Shaping a small helical binder to a bacterial molybdenum cofactor carrier

How does a binder grip a surface that offers so few polar handles? This site on a bacterial molybdenum cofactor carrier is rich in alanine, glycine and proline, with a methionine, a phenylalanine and scattered charges among them. The binder, 65 residues long, meets it mainly with two helices. No experiment stands behind the structures or outcomes here; all are predictions.

Target sequence: MKTPGRKHAPPPGAQPRGARAPPPLILPAEIWSGGQTGADRAALDFALAHGIPHGGWCPRGRRAEDGVIPRHYRLTETASDAYEERTRRNVRDSNATVIFSLAAELTGGSQLTLATARLLGKPVLHLVAARDAGNAAVRLRKFVRRHHVRRLNVAGPRASEAPGIAAFVEMVLRAACTEPPAGRLEHERPG

Starting binder: QEEDELDEEEIEWLMELYMYSFKKAKSKADRIFIYNYMLKNFGEEKLKKHFPGFEDKFDKKLKLA

Here is the predicted structure of the unmutated complex.
Amino acid sequence: MKTPGRKHAPPPGAQPRGARAPPPLILPAEIWSGGQTGADRAALDFALAHGIPHGGWCPRGRRAEDGVIPRHYRLTETASDAYEERTRRNVRDSNATVIFSLAAELTGGSQLTLATARLLGKPVLHLVAARDAGNAAVRLRKFVRRHHVRRLNVAGPRASEAPGIAAFVEMVLRAACTEPPAGRLEHERPG
Amino acid sequence: QEEDELDEEEIEWLMELYMYSFKKAKSKADRIFIYNYMLKNFGEEKLKKHFPGFEDKFDKKLKLA
């Protein structure tokens, strides 16, 4: 385990080999969402950019607020064109769910996601930009480790409801999946 | 414990990661969000010290569509 893929922080995307053996990042084997704009789409775009398998349920017709979900997102249609059915299935068929939001109150589909996870006894983590600014990535990393998450469902508001949500999702996922510096054991490493 | 261990090196590393996100943001709304998020997390003084001239960089990028 001495040749980790994404073992150094900046610049993202560059992955030196033979680096010091920092603790490996625990990434989910795949990222799922419903394909909606905002949080959902940011999660899928992140997965694609980083070679992480992705999936999820979407409504019949591949509905989203910006039209038909592009086909490069590998989503499976439910029989219903309602957003609620695919939301419930994404929680049901994932190991755990993370809900992103800008403010602490959940509304709409995010509220349904939380309720569904609780009803089914599935692990759920809620990350709030206003509250979790400094430690959201640490909390996500620990959540994935603690629950041995293979398939992570990502939920949150659509882009029209929460300007900036896509950036928040991207930033937290990237920080959680990028190895931080080794701290006090890394002498060649001022990072 | 990791949530207790955001030392100075880790904070600087996060500043670099989030600056990268700011430079790559595709919309004005995202750039504004990232800027405000970085100010809240790190403070103006730390950002000025780590990124000399950051105020000019943010002002220019925040005006892009």

Each step mutates the reference, the best design so far, and is compared with it.

Step 1 is E3I, at a binder loop glutamate with no lasting target contact. Is the variant predicted to lose affinity? No, affinity is preserved. Ile3 settles against target Gly134, but this peripheral contact apparently adds little. The starting binder remains the reference.

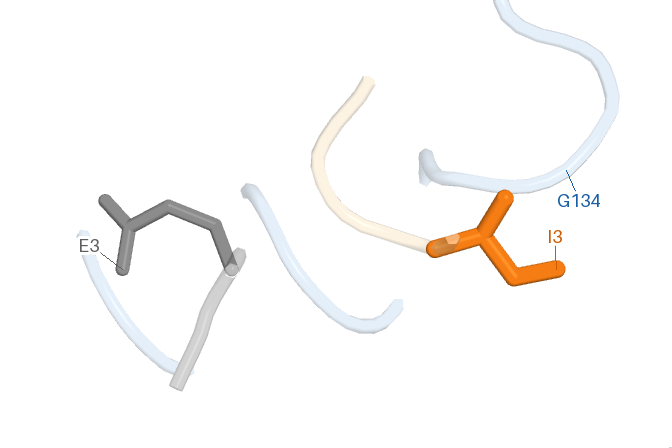
E3I near target Gly134, with the old binder overlaid on the new pose, the old side chain gray, the new one orange and target residues blue. The close-ups each come from a single predicted structure, whose polar contacts are dashed; a bond that most other predictions lack is treated as absent in the text.

Step 2 pairs L14A and L17F in the first helix. Leu14 grazes target Ala175, while Leu17 rests on it and hydrogen-bonds through its backbone to target Arg174. Would the model prefer this variant? No, the reference is predicted to bind far better. Phe17 reaches target Ala175 and Glu179 to Pro181, Ala14 makes only glancing contacts, and the binder shifts. Binder Trp13 loses its hold on target Thr178, Glu179 and Pro181. The new ring may displace the tryptophan, though the shortened residue 14 could share the blame.

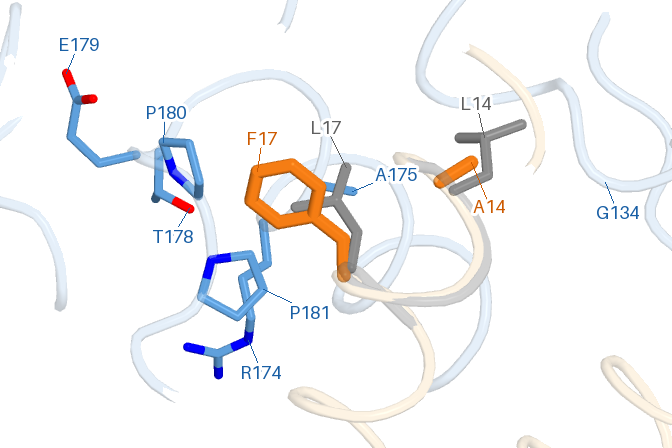
L17F and L14A near target Arg174, Ala175 and Thr178 to Pro181, with the old binder overlaid on the new pose.

For step 3, say we engineer E2S and E5D into the binder's opening loop, where Glu2 brushes target Lys142 and Glu5 has no steady partner. Gain, loss, or no real change in predicted binding? No real change. Neither replacement engages the target, so there is probably little at stake, and neither is kept.

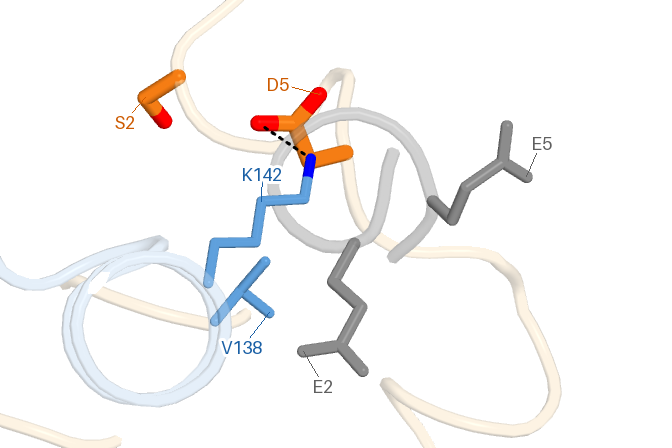
E2S and E5D near target Val138 and Lys142, with the old binder overlaid on the new pose.

Step 4 combines E9Y and I34G. Glu9, in the first helix, makes no stable contact; Ile34, in the second, lies against target Ala167 and Met171. Judge the variant: does predicted binding drop? No, it climbs, and this becomes the reference. Tyr9 meets target Pro180 and Arg184 and hydrogen-bonds to the Pro181 backbone, while Gly34 only skims Met171. The binder repositions, giving up hydrogen bonds to target Arg174 and Gly134 but gaining a salt bridge from its Asp4 to target Lys142. Its Leu14 and Ala29 also settle onto target Ala175 and Pro163, respectively. Either the added ring or the removed bulk could be responsible.

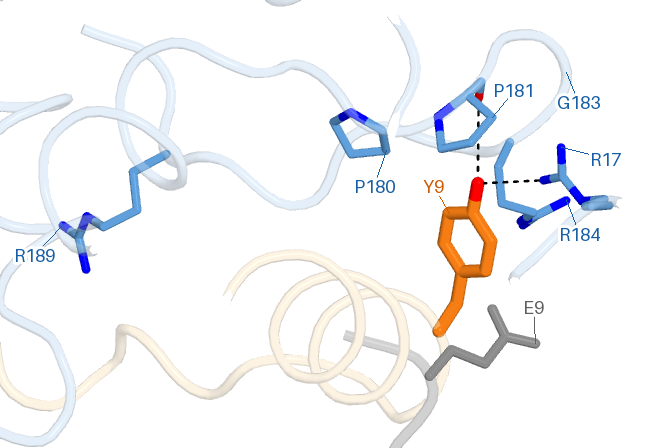
E9Y with target Pro180, Pro181 and Arg184.

Step 5 makes E3Q and E16D, at two glutamates without regular target partners. How does the variant stack up against the reference? Roughly level in predicted binding, so the reference stands. Neither new residue finds a contact. Binder Tyr9 slips off target Pro180 and the Pro181 backbone, hinting that those interactions are dispensable.

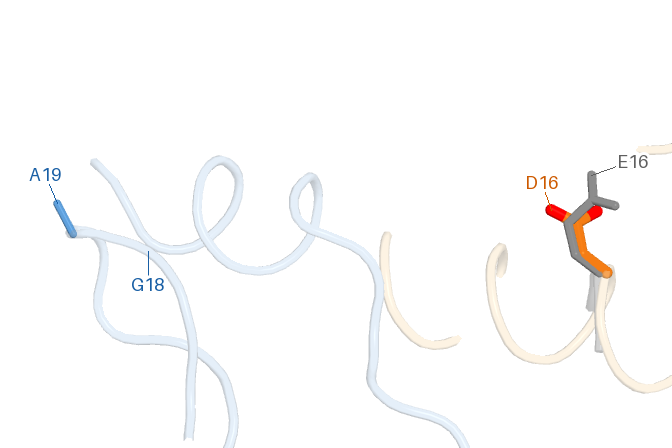
E16D near target Gly18 and Ala19.

Step 6 brings Y18I and K26E. Tyr18, in the first helix, covers target Met171 and Ala175, and loop residue Lys26 just reaches target Asp45. Is affinity predicted to be lost? Yes, heavily, and the pair is dropped. The complex cannot be modelled reliably, leaving no contacts to interpret. Branched isoleucine may cover the methionine less well than a flat ring, or Glu26 may repel Asp45.

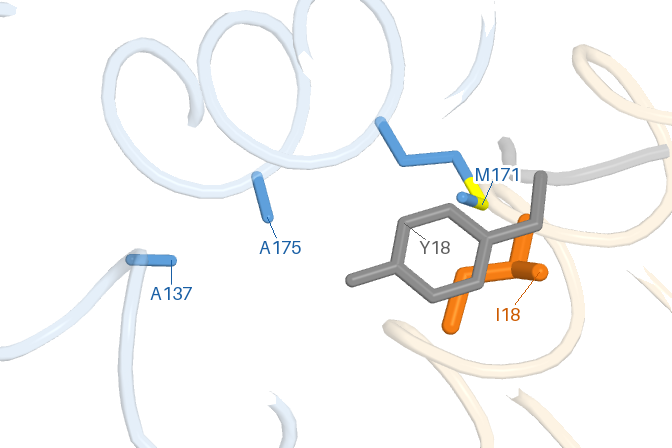
Y18I with target Ala137, Met171 and Ala175.

Step 7 joins L17D and D30Y. Leu17 now lies on target Arg174, Ala175 and Thr178; Asp30, in the second helix, sits against target Ala167 and hydrogen-bonds to its backbone. Would this variant be preferred for engaging the target? No, the reference is expected to bind much better. No dependable binding arrangement emerges. Burying a carboxylate where leucine sat could be costly, as could replacing a short hydrogen-bonding group with a bulky ring.

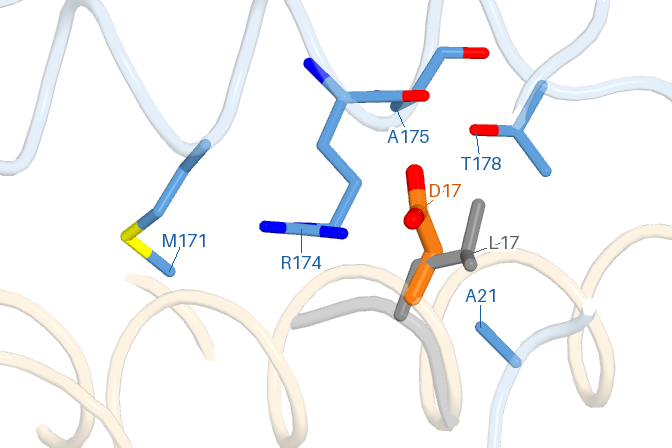
L17D with target Met171, Arg174, Ala175 and Thr178, the variant overlaid on the earlier design's pose.

In step 8, say we introduce Y18F and D30L, altering the ring on target Met171 and Ala175 and the aspartate bonded to target Ala167. Gain, loss, or no real change? A large predicted loss, so the reference stays. Again the model cannot place the binder with confidence. Phenylalanine lacks only a hydroxyl, whereas leucine cannot make aspartate's side-chain hydrogen bond, so D30L is the likelier cause, though it is not tested alone.

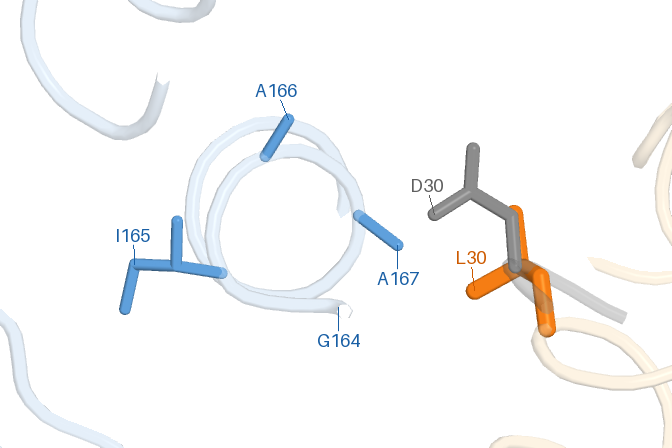
D30L beside target Gly164 to Ala167.

Step 9 is Y20L, at a first-helix tyrosine leaning on target Arg174. Does modelled binding drop? No, it holds steady, and the reference is unchanged. Leu20 leans on the same arginine, suggesting that a ring is unnecessary. As the binder shifts, its Asn41 regains the hydrogen bond to the target Gly134 backbone, perhaps offset by its Lys24 approaching the like-charged Arg174.

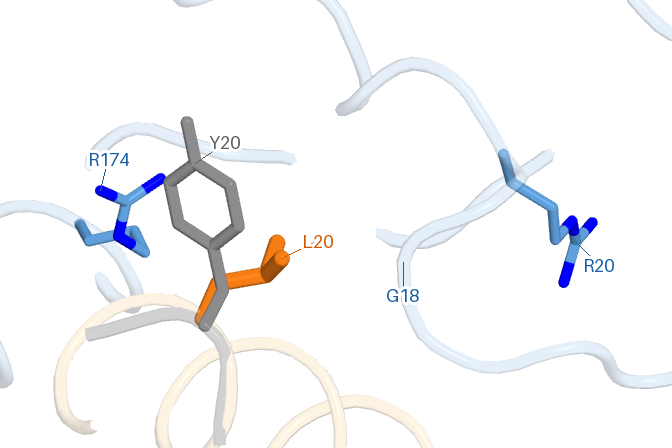
Y20L with target Gly18, Arg20 and Arg174.

Step 10 is G34A, at the glycine that skims target Met171. How does it compare with the reference on predicted binding? It comes out ahead and becomes the new reference. Ala34 packs against Met171, and binder Asn41 hydrogen-bonds to the target Gly134 backbone. A methyl group plausibly fills the gap without isoleucine's bulk, and alanine also supports a helix better than glycine.

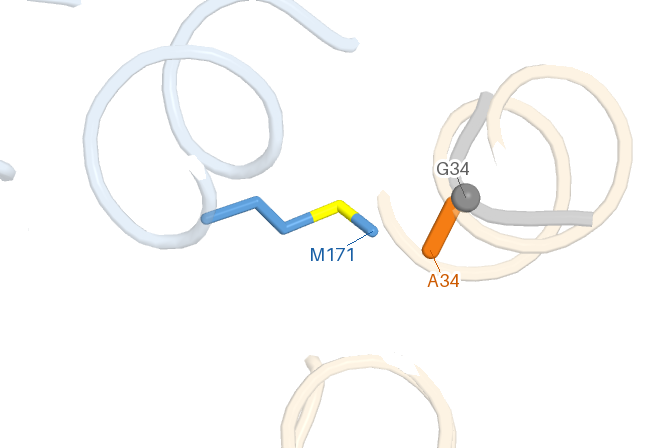
G34A against target Met171.

Step 11 couples Y9E with Y18F. Tyr9 now only brushes target Pro181, while Tyr18 still covers target Met171 and Ala175. Does the variant lose predicted affinity? No, it is preserved, and the reference stays. Glu9 makes no steady contact and binder Asp4 stops packing on target Lys142, but Phe18 keeps both partners. The hydroxyl therefore seems unnecessary, which adds to the suspicion of D30L in step 8.

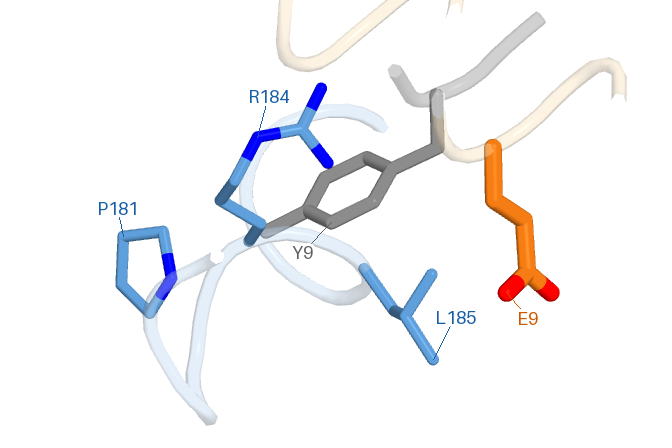
Y9E near target Pro181, Arg184 and Leu185.

Step 12 tries Q1M and Y9E, changing the unengaged first residue and the tyrosine brushing target Pro181. Would the model prefer this variant? No; neither design is predicted to bind better, so the reference stands. Met1 stays free and Glu9 rests on Pro181. With tyrosine apparently expendable, the gain in step 4 may owe more to position 34.

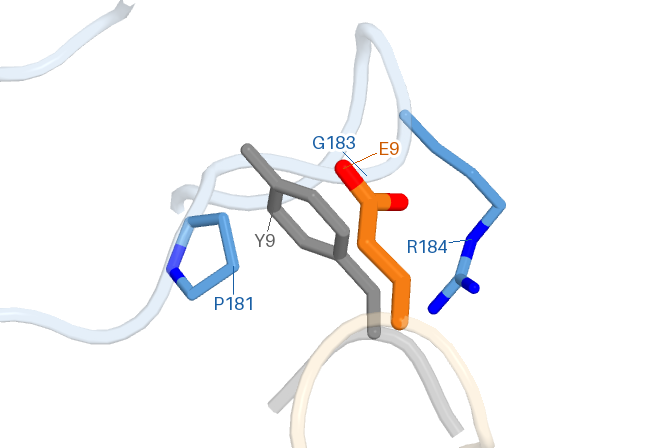
Y9E near target Pro181, Gly183 and Arg184.

For step 13, say we make L14V, shortening the leucine on target Ala175. Gain, loss, or no real change in computed binding? No real change, and leucine stays. Val14 still reaches Ala175, so a smaller nonpolar group appears sufficient.

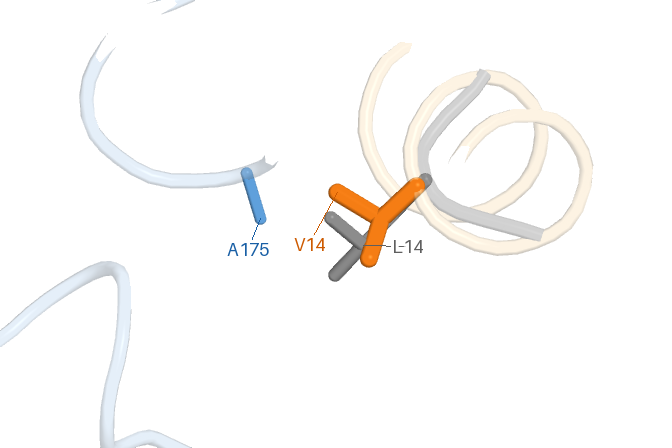
L14V beside target Ala175, with the old binder overlaid on the new pose.

Step 14 pairs E3K and K26R, at loop positions with no consistent target contact in the reference. Does predicted binding drop? No, it holds steady, and neither mutation is kept. Lys3 finds no partner and Arg26 only grazes target Asp45, probably too lightly to matter.

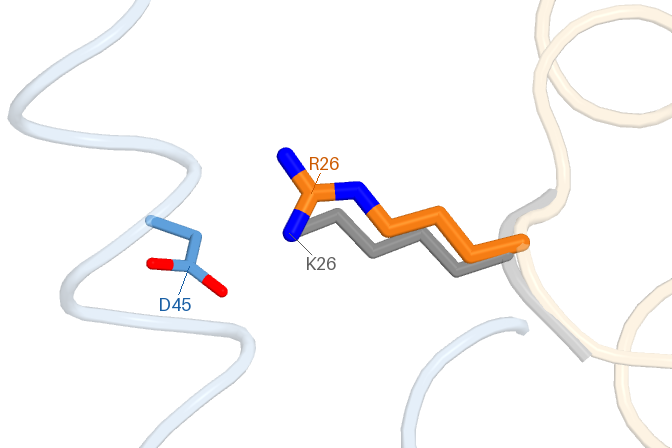
K26R near target Asp45.

Step 15 combines Y9E and E16Q; Tyr9 grazes target Pro181, and Glu16 has no steady partner. How does the variant stack up? Roughly level with the reference in predicted binding. Glu9 touches Pro181, Gln16 stays free, and binder Leu14 loses its contact with target Ala175. These positions seem to bear little load, and the reference stands.

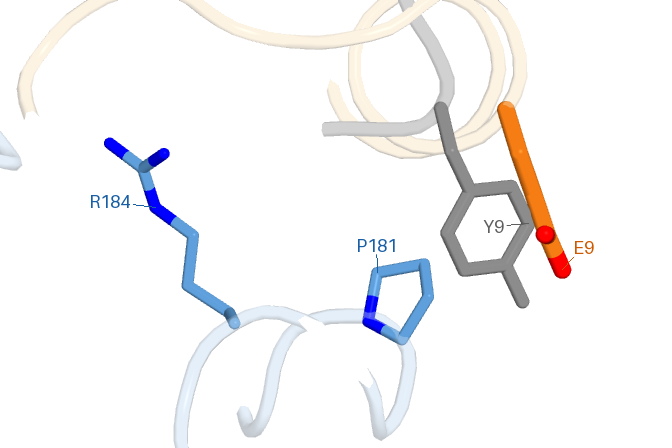
Y9E near target Pro181 and Arg184.

The best design is that of step 10, which carries E9Y and I34A relative to the start. It is predicted to bind better than the starting binder, with a confidently modelled interface.

Its sequence: QEEDELDEYEIEWLMELYMYSFKKAKSKADRIFAYNYMLKNFGEEKLKKHFPGFEDKFDKKLKLA

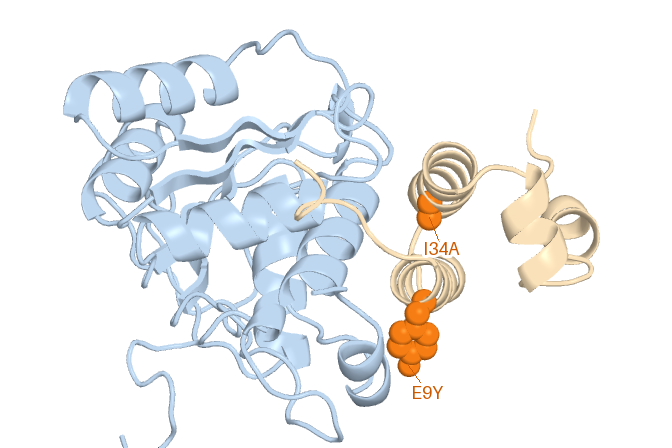
The whole final complex, target pale blue and binder pale orange, with side chains that differ from the start as orange spheres.

The predictions favor close nonpolar packing around target Met171 and Ala175. In the binder, that means leucine at 17, an aromatic ring at 18 and a small side chain at 34, where alanine beats glycine. Binder Phe33 and Tyr37 cover target Phe168 and Met171, and Trp13 lies along target Thr178 to Pro181, although none of these is mutated here.

Polar contacts border this patch: binder Asp30, Lys40 and Asn41 hydrogen-bond to the target backbone, Ser21 bonds to target Glu170 and Arg174, and Asp4 pairs with target Lys142. Binder positions 9, 14, 16 and 20, and those tried in the opening loop, allow some latitude. The predictions argue against a ring or an acid at 17, isoleucine at 18, and leucine or tyrosine in place of Asp30, with the caution that each was tried only alongside another mutation.